Biochemist: The target is a carrier domain-containing protein from Pseudomonadota: MTGTRVINLLVKIGLPPDLLHSAESDWQLRTDLGLSSAETLHLQVQLEQLGCTGFNLWDTHDYSLQELETMITAPEENAHSALGRSEVNHG

The starting antibody Fv is: VH: QVQLVQSGAEVKKPGASVKVSCKASGYTFAIELYNWVRQAPGQGLEWMGWIYPPKGVTNYAQKVQGRVTMTADTSTSTAYMDLRSLRSDDTAVYYCARLRGEYPNEGMAVWGQGTTVTVSS VL: DIVMTQTPLSLSVTPGQPASISCKSSQSLLYGDGINFLYWYLQKPGQPPQLLIYKASNRASGVPDRFSGSGSGTDFTLKISRVEAEDVGIYYCMQDLQSPRTFGQGTKVEIK

Here is the predicted structure of the unmutated complex.
């Protein structure tokens, strides 16, 4: 259920791999994994570097592993045909 | 500062059970892996398993699978390791430990003082 | 199970001289795109173990800079640039990549 990319991101910010492989998709970052503010910042930056937009890990919503998986596989694949290659033309 | 304080030494006969406690001081007890590691006299370290208190998830070493139960009581910040059907080769010092010193808590790896369990007839 | 092999098992060092301990794992401890789940502990006489190095090369808080870790994949090294009397004890490597977590046999460091 939880994808390899989500697990890799969470390991990169410091969470243990065997715990993450035991986790269910509905586990929440704050409630179930206990991310600190510093870990949350690190994860926010990592997701932004992957091109994820339209989210804020500090809002009142406690994101789940499934929601992270959805963000990483979000419609950027659908929207990033030929137009997605012209990054500087948005100015 | 975080400390892990374990229950006192135990002397047991083969076939009995032992339950070792590990009381944490600190605000983050429930949101950490608590490992149990034992050390037979003159020997190295042997991992027994961990408990993750937020979900009660456990993972046990195969050697003790079926004989060990790890639990936690978040209201008292205490982890427990119950080892049943004791044998003489279970004689060891038993440690509870938070094994990791990860960002941002890199200095927070901490071990209890150890609990000596002696199994003899 | 990942087997962790330490060499040497015993090391006698003149104070002020360097020491080096090798740890080899039976399979790679590298996870994802560059994190090695290898840890070093020191167990001083009569004490529980204490963390020295996490993720192969990072010193834990309060650990003197004479301790350093290096290596990747299956081969790791702990170095002590100048051994002091307080460094006496048994050094263990541990992998935290997967269960069961496994330790090396230990390297006893003594002052001669």
């Amino acid at each position: 259920m939880t994808g390899t990319r989500v697990i890799n991101l969470l390991v990169k910010i410091g969470l243990p791999p065997d715990l993450l492989h035991s986790a269910e998709s509905d586990w929440q970052l704050r409630t179930d994994l206990g991310l600190s503010s510093a870990e949350t910042l690190h994860l926010q930056v990592q997701l932004e570097q992957l091109g994820c937009t339209g989210f804020n890990l500090w809002d009142t919503h406690d994101y789940s592993l499934q929601e992270l998986e959805t963000m990483i596989t979000a419609p950027e694949e659908n929207a990033h045909s030929a137009l997605g290659r012209s990054e500087v033309n948005h100015g | 500062q975080v400390q892990l304080v374990q229950s006192g030494a135990e002397v047991k006969k083969p076939g009995a059970s032992v339950k070792v406690s590990c009381k944490a001081s600190g605000y983050t007890f429930a949101i950490e892996l608590y490992n149990w590691v034992r050390q037979a006299p003159g020997q190295g370290l042997e991992w027994m398993g961990w408990i993750y208190p937020p979900k009660g998830v456990t993972n046990y070493a195969q050697k003790v699978q079926g004989r060990v139960t790890m639990t936690a009581d978040t209201s008292t910040s205490t982890a427990y390791m119950d080892l049943r059907s004791l044998r003489s080769d279970d004689t060891a010092v038993y440690y509870c430990a938070r094994l990791r010193g990860e960002y941002p808590n890199e200095g927070m790896a901490v071990w209890g003082q150890g609990t000596t369990v002696t199994v003899s007839s | 199970d990942i087997v962790m092999t330490q060499t040497p098992l015993s090391l006698s060092v003149t104070p002020g001289q360097p020491a080096s301990i090798s740890c080899k794992s039976s399979q790679s401890l590298l996870y994802g795109d560059g994190i090695n789940f290898l840890y070093w502990y020191l167990q001083k006489p009569g004490q529980p173990p204490q963390l020295l190095i996490y993720k192969a090369s990072n010193r834990a808080s309060g650990v003197p800079d004479r301790f350093s870790g290096s290596g990747s994949g299956t081969d790791f090294t702990l170095k002590i640039s100048r051994v002091e009397a307080e460094d006496v004890g048994i050094y263990y490597c541990m992998q935290d990549l997967q269960s069961p977590r496994t330790f090396g046999q230990g390297t006893k460091v003594e002052i001669k």

Structural biologist: All structures here are computer models, and the effects on binding are predicted from them, not measured.

Biochemist: Numbering each chain sequentially, with H: for heavy and L: for light, the first trial is H:I31R. What happens?

Structural biologist: The isoleucine rests against target G34. The variant is predicted to bind more tightly and becomes the incumbent, the design that further replacements build on. Arginine keeps that packing and adds a hydrogen bond to the G34 backbone, which probably explains the gain, although L:I35 loses its packing with target K12.

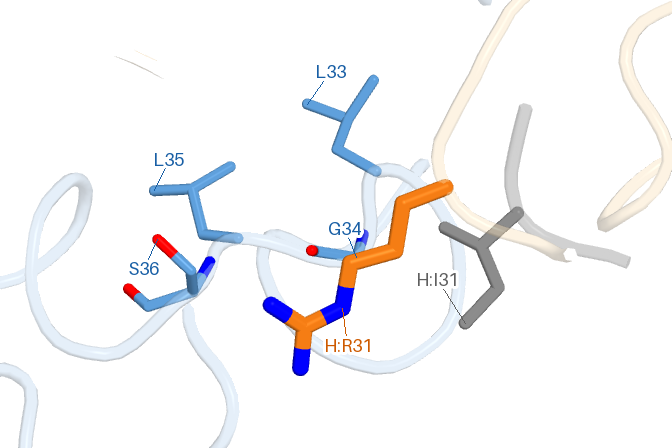
H:I31R beside target L33, G34, L35 and S36, with the old side chain gray, the new one orange and target residues blue. Dashes in these pictures mark polar contacts in a single prediction; only those that persist from model to model count as bonds in the text.

Biochemist: What about L:G32D, in CDR-L1?

Structural biologist: The glycine only grazes target N8. Predicted affinity is essentially unchanged, so the incumbent stays. Aspartate hydrogen-bonds to N8, but L:Y31 comes away from target P17, perhaps cancelling the benefit.

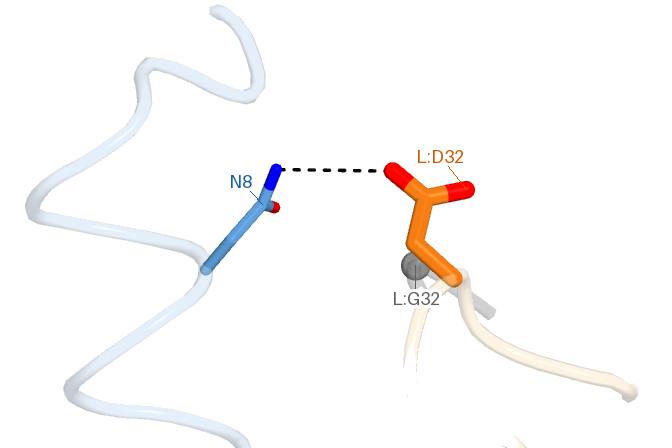
L:G32D beside target N8.

Biochemist: And H:R100L together with L:Y31T?

Structural biologist: The arginine lies against target P16, while the tyrosine covers target I7, V11 and P17 and hydrogen-bonds to H21. This pair scores far below the incumbent. Neither new residue holds a contact, suggesting that the shorter side chains cannot reach, though the blame cannot be divided between them.

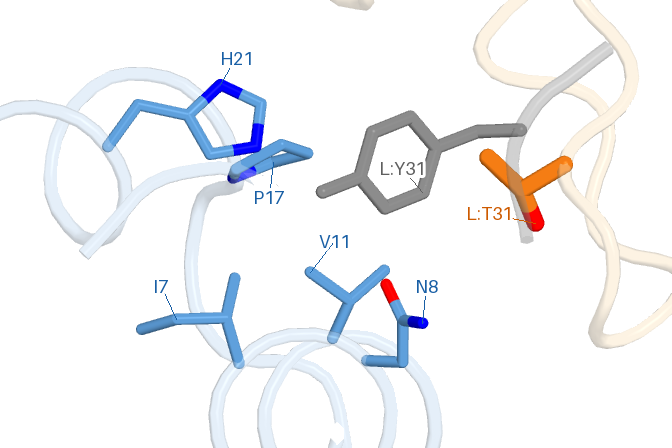
L:Y31T with target I7, N8, V11, P17 and H21.

Biochemist: How does H:W50M with L:Y31I fare?

Structural biologist: The tryptophan packs against target D18 and L19 and hydrogen-bonds to D18; the tyrosine has the contacts just described. Predicted affinity is much lower. Methionine merely brushes D18 and isoleucine retains only target V11, so hydrophobicity alone seems a poor substitute for rings that also donate hydrogen bonds.

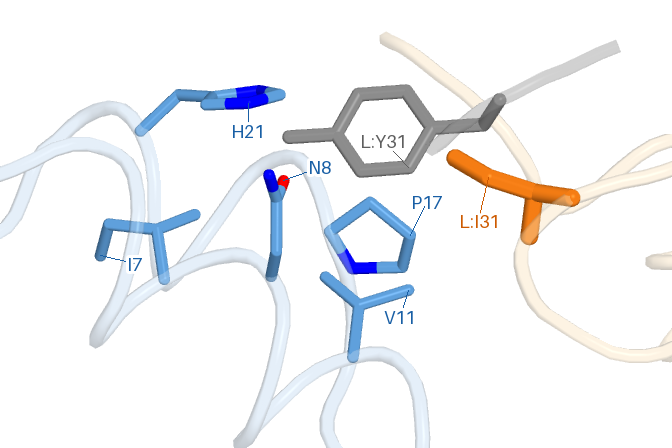
L:Y31I with target I7, N8, V11, P17 and H21.

Biochemist: What comes of pairing H:E106D with L:D33P?

Structural biologist: The glutamate skims target G14, and L:D33 forms a salt bridge with target K12. The variant scores about level with the incumbent and is not kept. H:D106 has no stable contact, while the proline packs against target N8 and K12, possibly making up for a bridge that contributes little anyway.

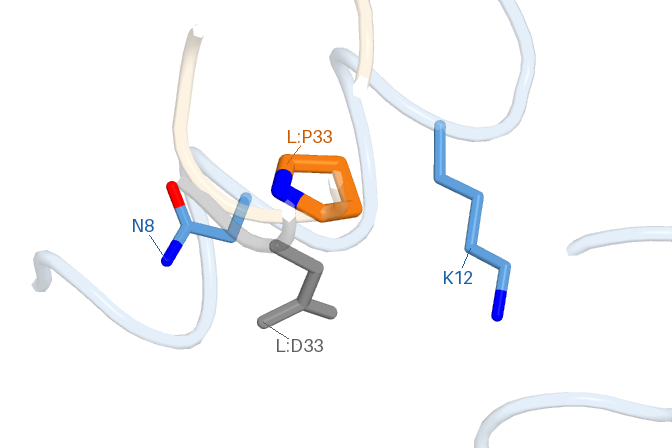
L:D33P near target N8 and K12.

Biochemist: In CDR-H2, what do H:K55P and H:V57W do?

Structural biologist: Both original residues lean on target W27, and the lysine also packs and forms a salt bridge with target D32. Together the replacements are predicted to impair binding severely. Tryptophan contacts target L19 and W27 and bonds to the D32 backbone, while proline keeps only the D32 packing. Losing the charge pair, constraining the loop or adding bulk could outweigh the new contacts.

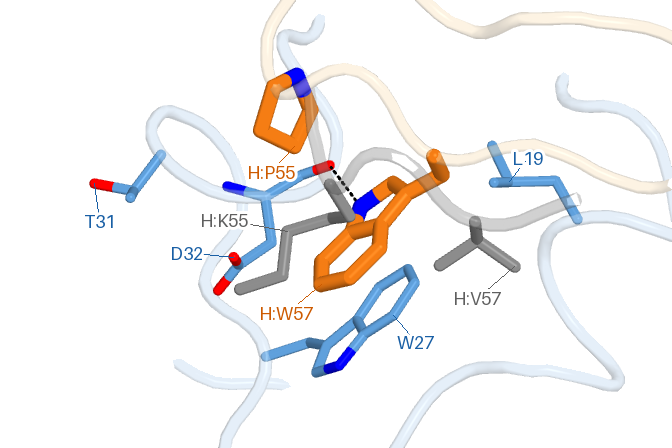
H:V57W and H:K55P with target L19, W27, T31 and D32.

Biochemist: Next, H:W50S with L:R101N?

Structural biologist: Both original residues hold target D18, tryptophan by a hydrogen bond and arginine by a salt bridge. The variant is predicted to bind more weakly. Serine loses contact, asparagine hardly reaches D18, and the hydrogen bond from L:S99 disappears too. Target D18 is left short of partners and near the negative L:D96, which is probably unfavorable.

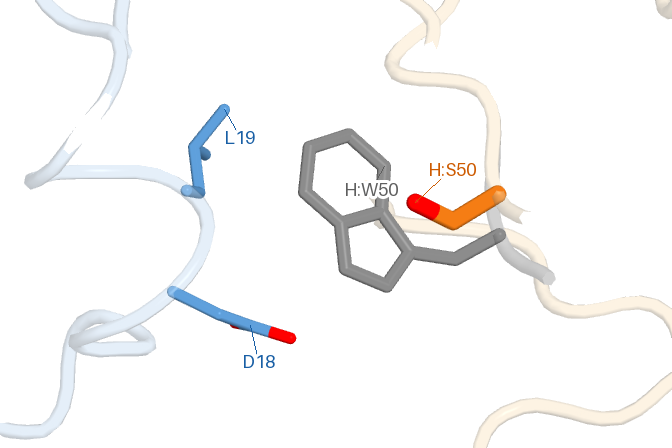
H:W50S beside target D18 and L19.

Biochemist: What about H:Y103S, in CDR-H3?

Structural biologist: The tyrosine makes only glancing contact with target G14, A38 and E39. Predicted binding is about the same, and the incumbent stands. Serine has no consistent contact, but in this pose there seems little to lose.

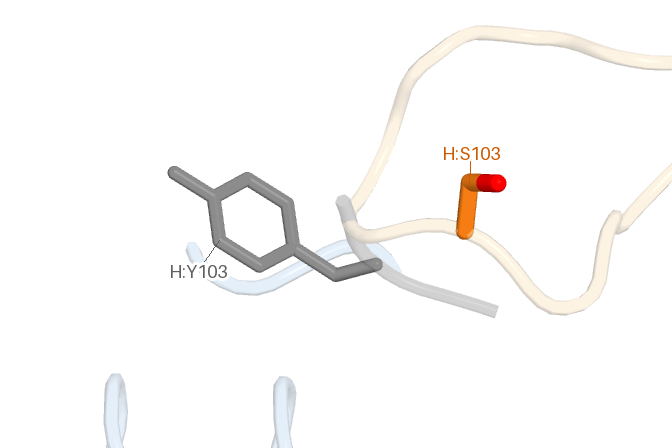
H:Y103S, with the old binder laid onto the new pose and no target residue close enough to draw.

Biochemist: And H:E106T, in the same loop?

Structural biologist: That glutamate is only just within reach of target G14. The trial is effectively a tie, so it stays. Threonine, like aspartate earlier, makes no lasting contact, suggesting that this side chain matters little to the interface.

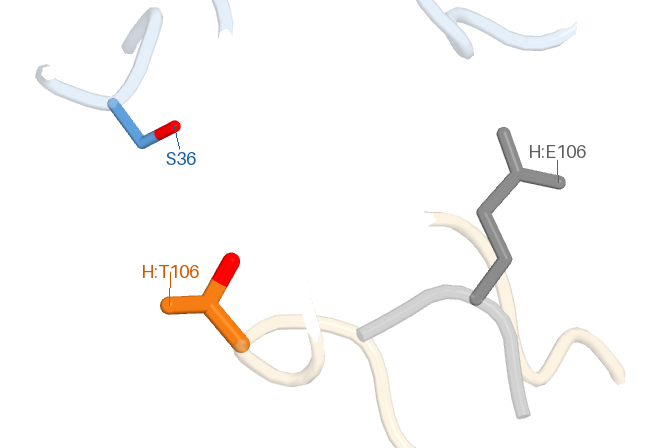
H:E106T near target S36, with the old binder laid onto the new pose.

Biochemist: What does L:D33S do?

Structural biologist: It replaces the partner of target K12. Predicted affinity hardly moves, and the incumbent remains. Serine does not engage the target, and H:R31 loses its packing on target G34. With both proline and serine tolerated, this salt bridge looks dispensable, perhaps because water competes for the charges.

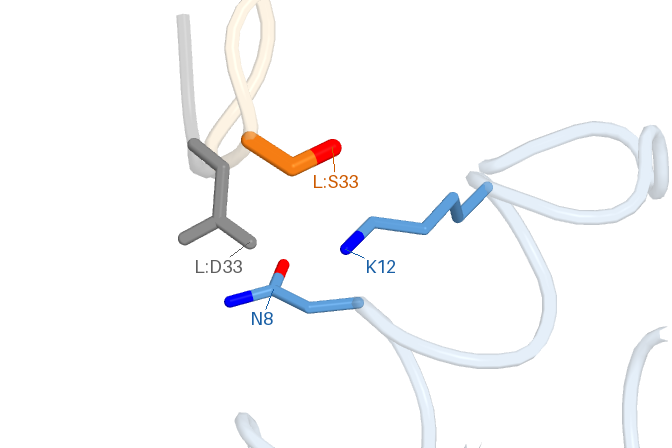
L:D33S near target N8 and K12.

Biochemist: How about L:D96M, in CDR-L3?

Structural biologist: The aspartate has no regular target contact. This replacement is predicted to improve binding and joins H:I31R in the incumbent. Methionine only brushes target P17. Elsewhere, H:N105 gains a hydrogen bond to the target G14 backbone, while H:R100 and L:Y31 lose packing with target P16 and P17, respectively. The benefit may be indirect, from removing a negative charge near target D18 or letting the loops settle differently.

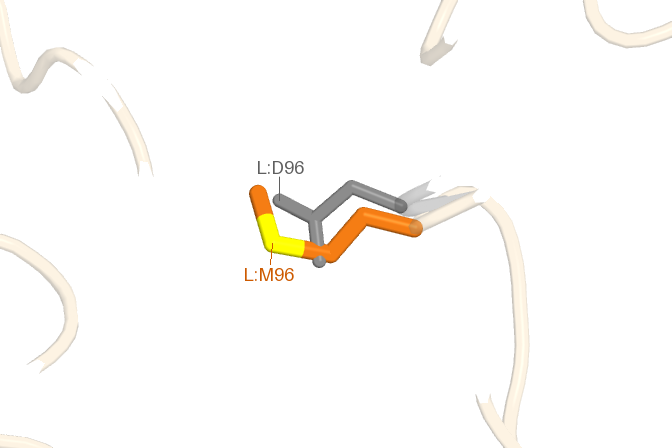
L:D96M, with no target residue close enough to draw.

Biochemist: What follows from L:Y31S plus L:L97W?

Structural biologist: The tyrosine now packs against target M1, N8 and V11 and hydrogen-bonds to N8; the leucine lightly touches target P17 and D18. The pair is predicted to bind far more weakly. Tryptophan reaches target V11 and P17, but serine scarcely meets V11, and the pose shifts. Despite new contacts, including a bridge from H:K55 to target D26, H:W50 loses its D18 packing and H:N105 its bond to target G14. The new ring apparently cannot stand in for the old one.

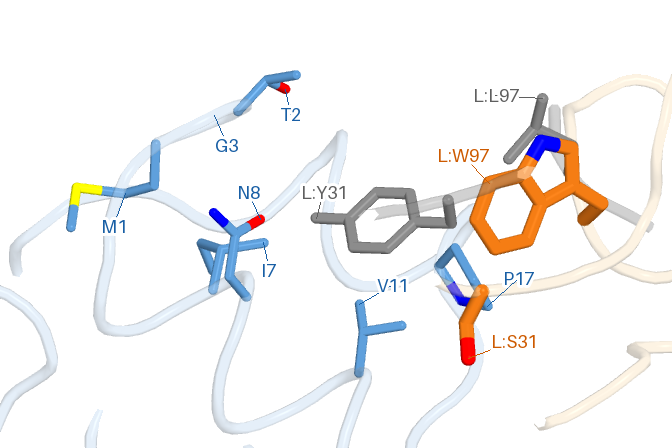
L:Y31S and L:L97W with target residues including M1, N8, V11 and P17.

Biochemist: And H:Y103Q?

Structural biologist: In this incumbent, the tyrosine sits against target E39 and H42. Predicted affinity is lower. Glutamine holds no contact, although neighboring H:P104 picks up E39. The ring is better engaged than in the serine trial, which may be why removing it now has a cost.

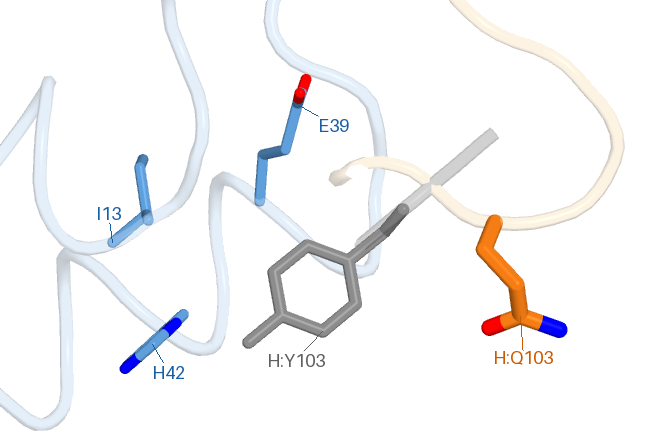
H:Y103Q with target I13, E39 and H42.

Biochemist: What if H:Y52R accompanies H:Y103I?

Structural biologist: H:Y52 packs against target L19, W27 and D32 and bonds to the D32 backbone, while H:Y103 meets target E39 and H42. The combination scores below the incumbent. In a shifted pose, arginine bonds to the target L33 backbone and bridges to E39, isoleucine makes no firm contact, and H:K55 leaves target W27. The new polar contacts seem not to repay the lost aromatic packing.

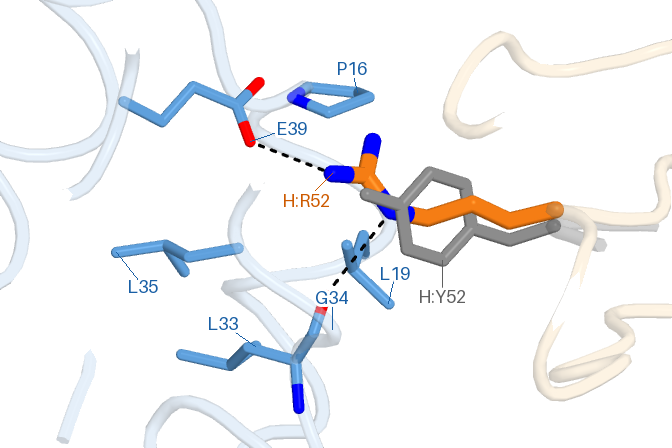
H:Y52R with target residues including L19, L33 and E39, the old binder laid onto the new pose.

Biochemist: How do H:P54L and L:G32D fare together?

Structural biologist: The proline grazes target D32, and the glycine now has no stable contact. Predicted affinity is higher, and both replacements enter the incumbent. Leucine packs against target D32, aspartate hydrogen-bonds to target N8, and H:N105 gains a bond to target E39. The earlier tie for L:G32D hints that leucine matters, but that was a different background, so neither earns sole credit.

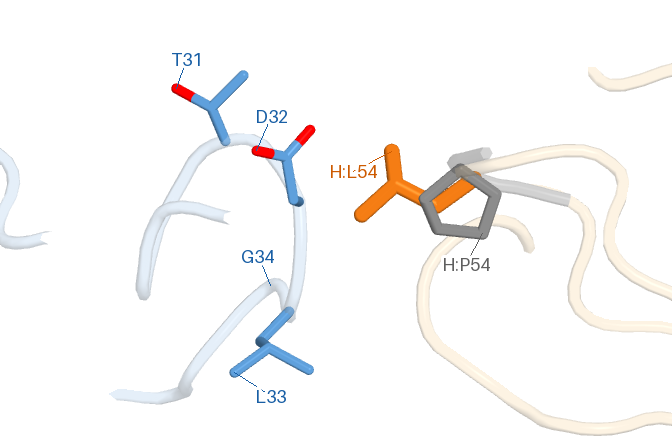
H:P54L beside target T31, D32, L33 and G34.

Biochemist: What about H:W50R with L:Y31M?

Structural biologist: The tryptophan covers target D18 and L19, and the tyrosine target N8 and V11, each with a hydrogen bond. The variant is predicted to bind much more weakly. Arginine forms a salt bridge with D18 but lacks the packing, and methionine only skims target N8, V11 and P17. H:V57 also loses target W27. A matching charge appears insufficient when both rings are gone.

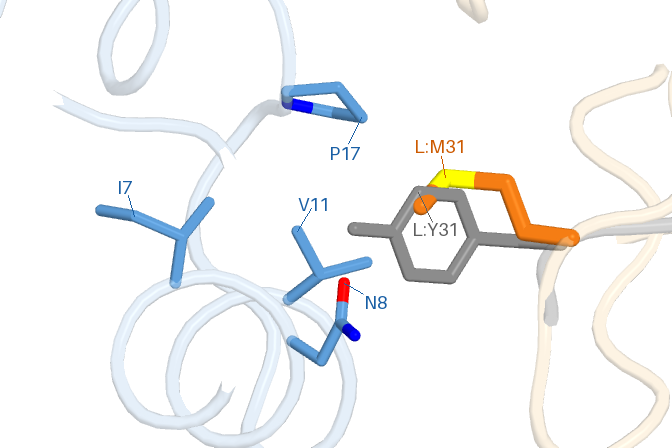
L:Y31M with target I7, N8, V11 and P17.

Biochemist: And H:N105W with L:D32Y?

Structural biologist: The asparagine hydrogen-bonds to target E39 and the G14 backbone, and the aspartate to target N8. These replacements are predicted to impair binding. Tryptophan just touches G14, and tyrosine packs against N8 without the bond. H:R100 also loses its bond to the target L33 backbone, and H:Y103 its packing with target I13 and H42. Added bulk may be unsettling CDR-H3 as well as removing polar partners.

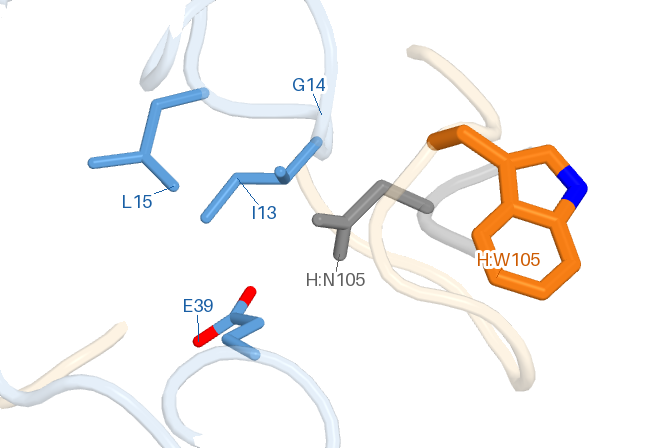
H:N105W with target I13, G14, L15 and E39.

Biochemist: Which design comes out best overall?

Structural biologist: The one carrying H:I31R, H:P54L, L:G32D and L:D96M. Its interface is modelled with confidence, and it is predicted to bind far more tightly than the start: VH: QVQLVQSGAEVKKPGASVKVSCKASGYTFARELYNWVRQAPGQGLEWMGWIYPLKGVTNYAQKVQGRVTMTADTSTSTAYMDLRSLRSDDTAVYYCARLRGEYPNEGMAVWGQGTTVTVSS VL: DIVMTQTPLSLSVTPGQPASISCKSSQSLLYDDGINFLYWYLQKPGQPPQLLIYKASNRASGVPDRFSGSGSGTDFTLKISRVEAEDVGIYYCMQMLQSPRTFGQGTKVEIK

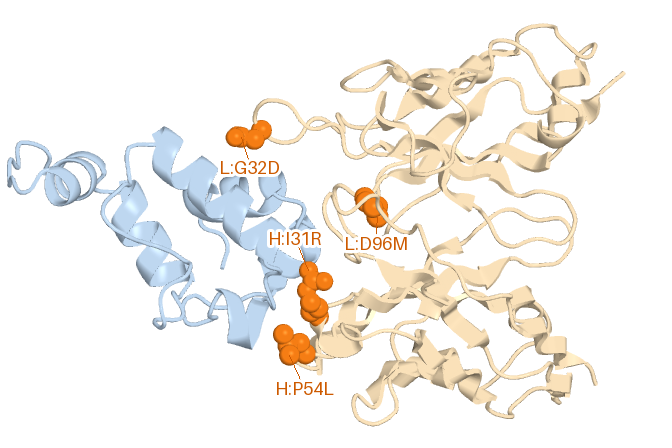
The whole final complex, with the target pale blue, the binder pale orange and side chains that differ from the start as orange spheres.

Biochemist: So what does this target want from a binder?

Structural biologist: The predictions favor aromatic residues that both pack and hydrogen-bond: H:W50 at target D18 and L19, H:Y52 at target L19, W27 and the nearby backbone, and L:Y31 at target N8 and V11. The evidence for each comes from paired replacements.

They also favor positive partners for the target's acids, with L:R101 at D18, H:K55 at D32, and H:R31 and H:R100 at E39. Around these, the best model has uncharged L:M96, hydrophobic H:L54 against target D32, the H:Y103 ring against target I13, A38 and H42, and small polar side chains at H:N105 and L:D32. H:E106 and L:D33 tolerate the replacements tried.

The predictions argue against trading the central rings for smaller or flexible side chains, leaving an acid near target D18, and accepting extra bulk at the expense of established polar contacts.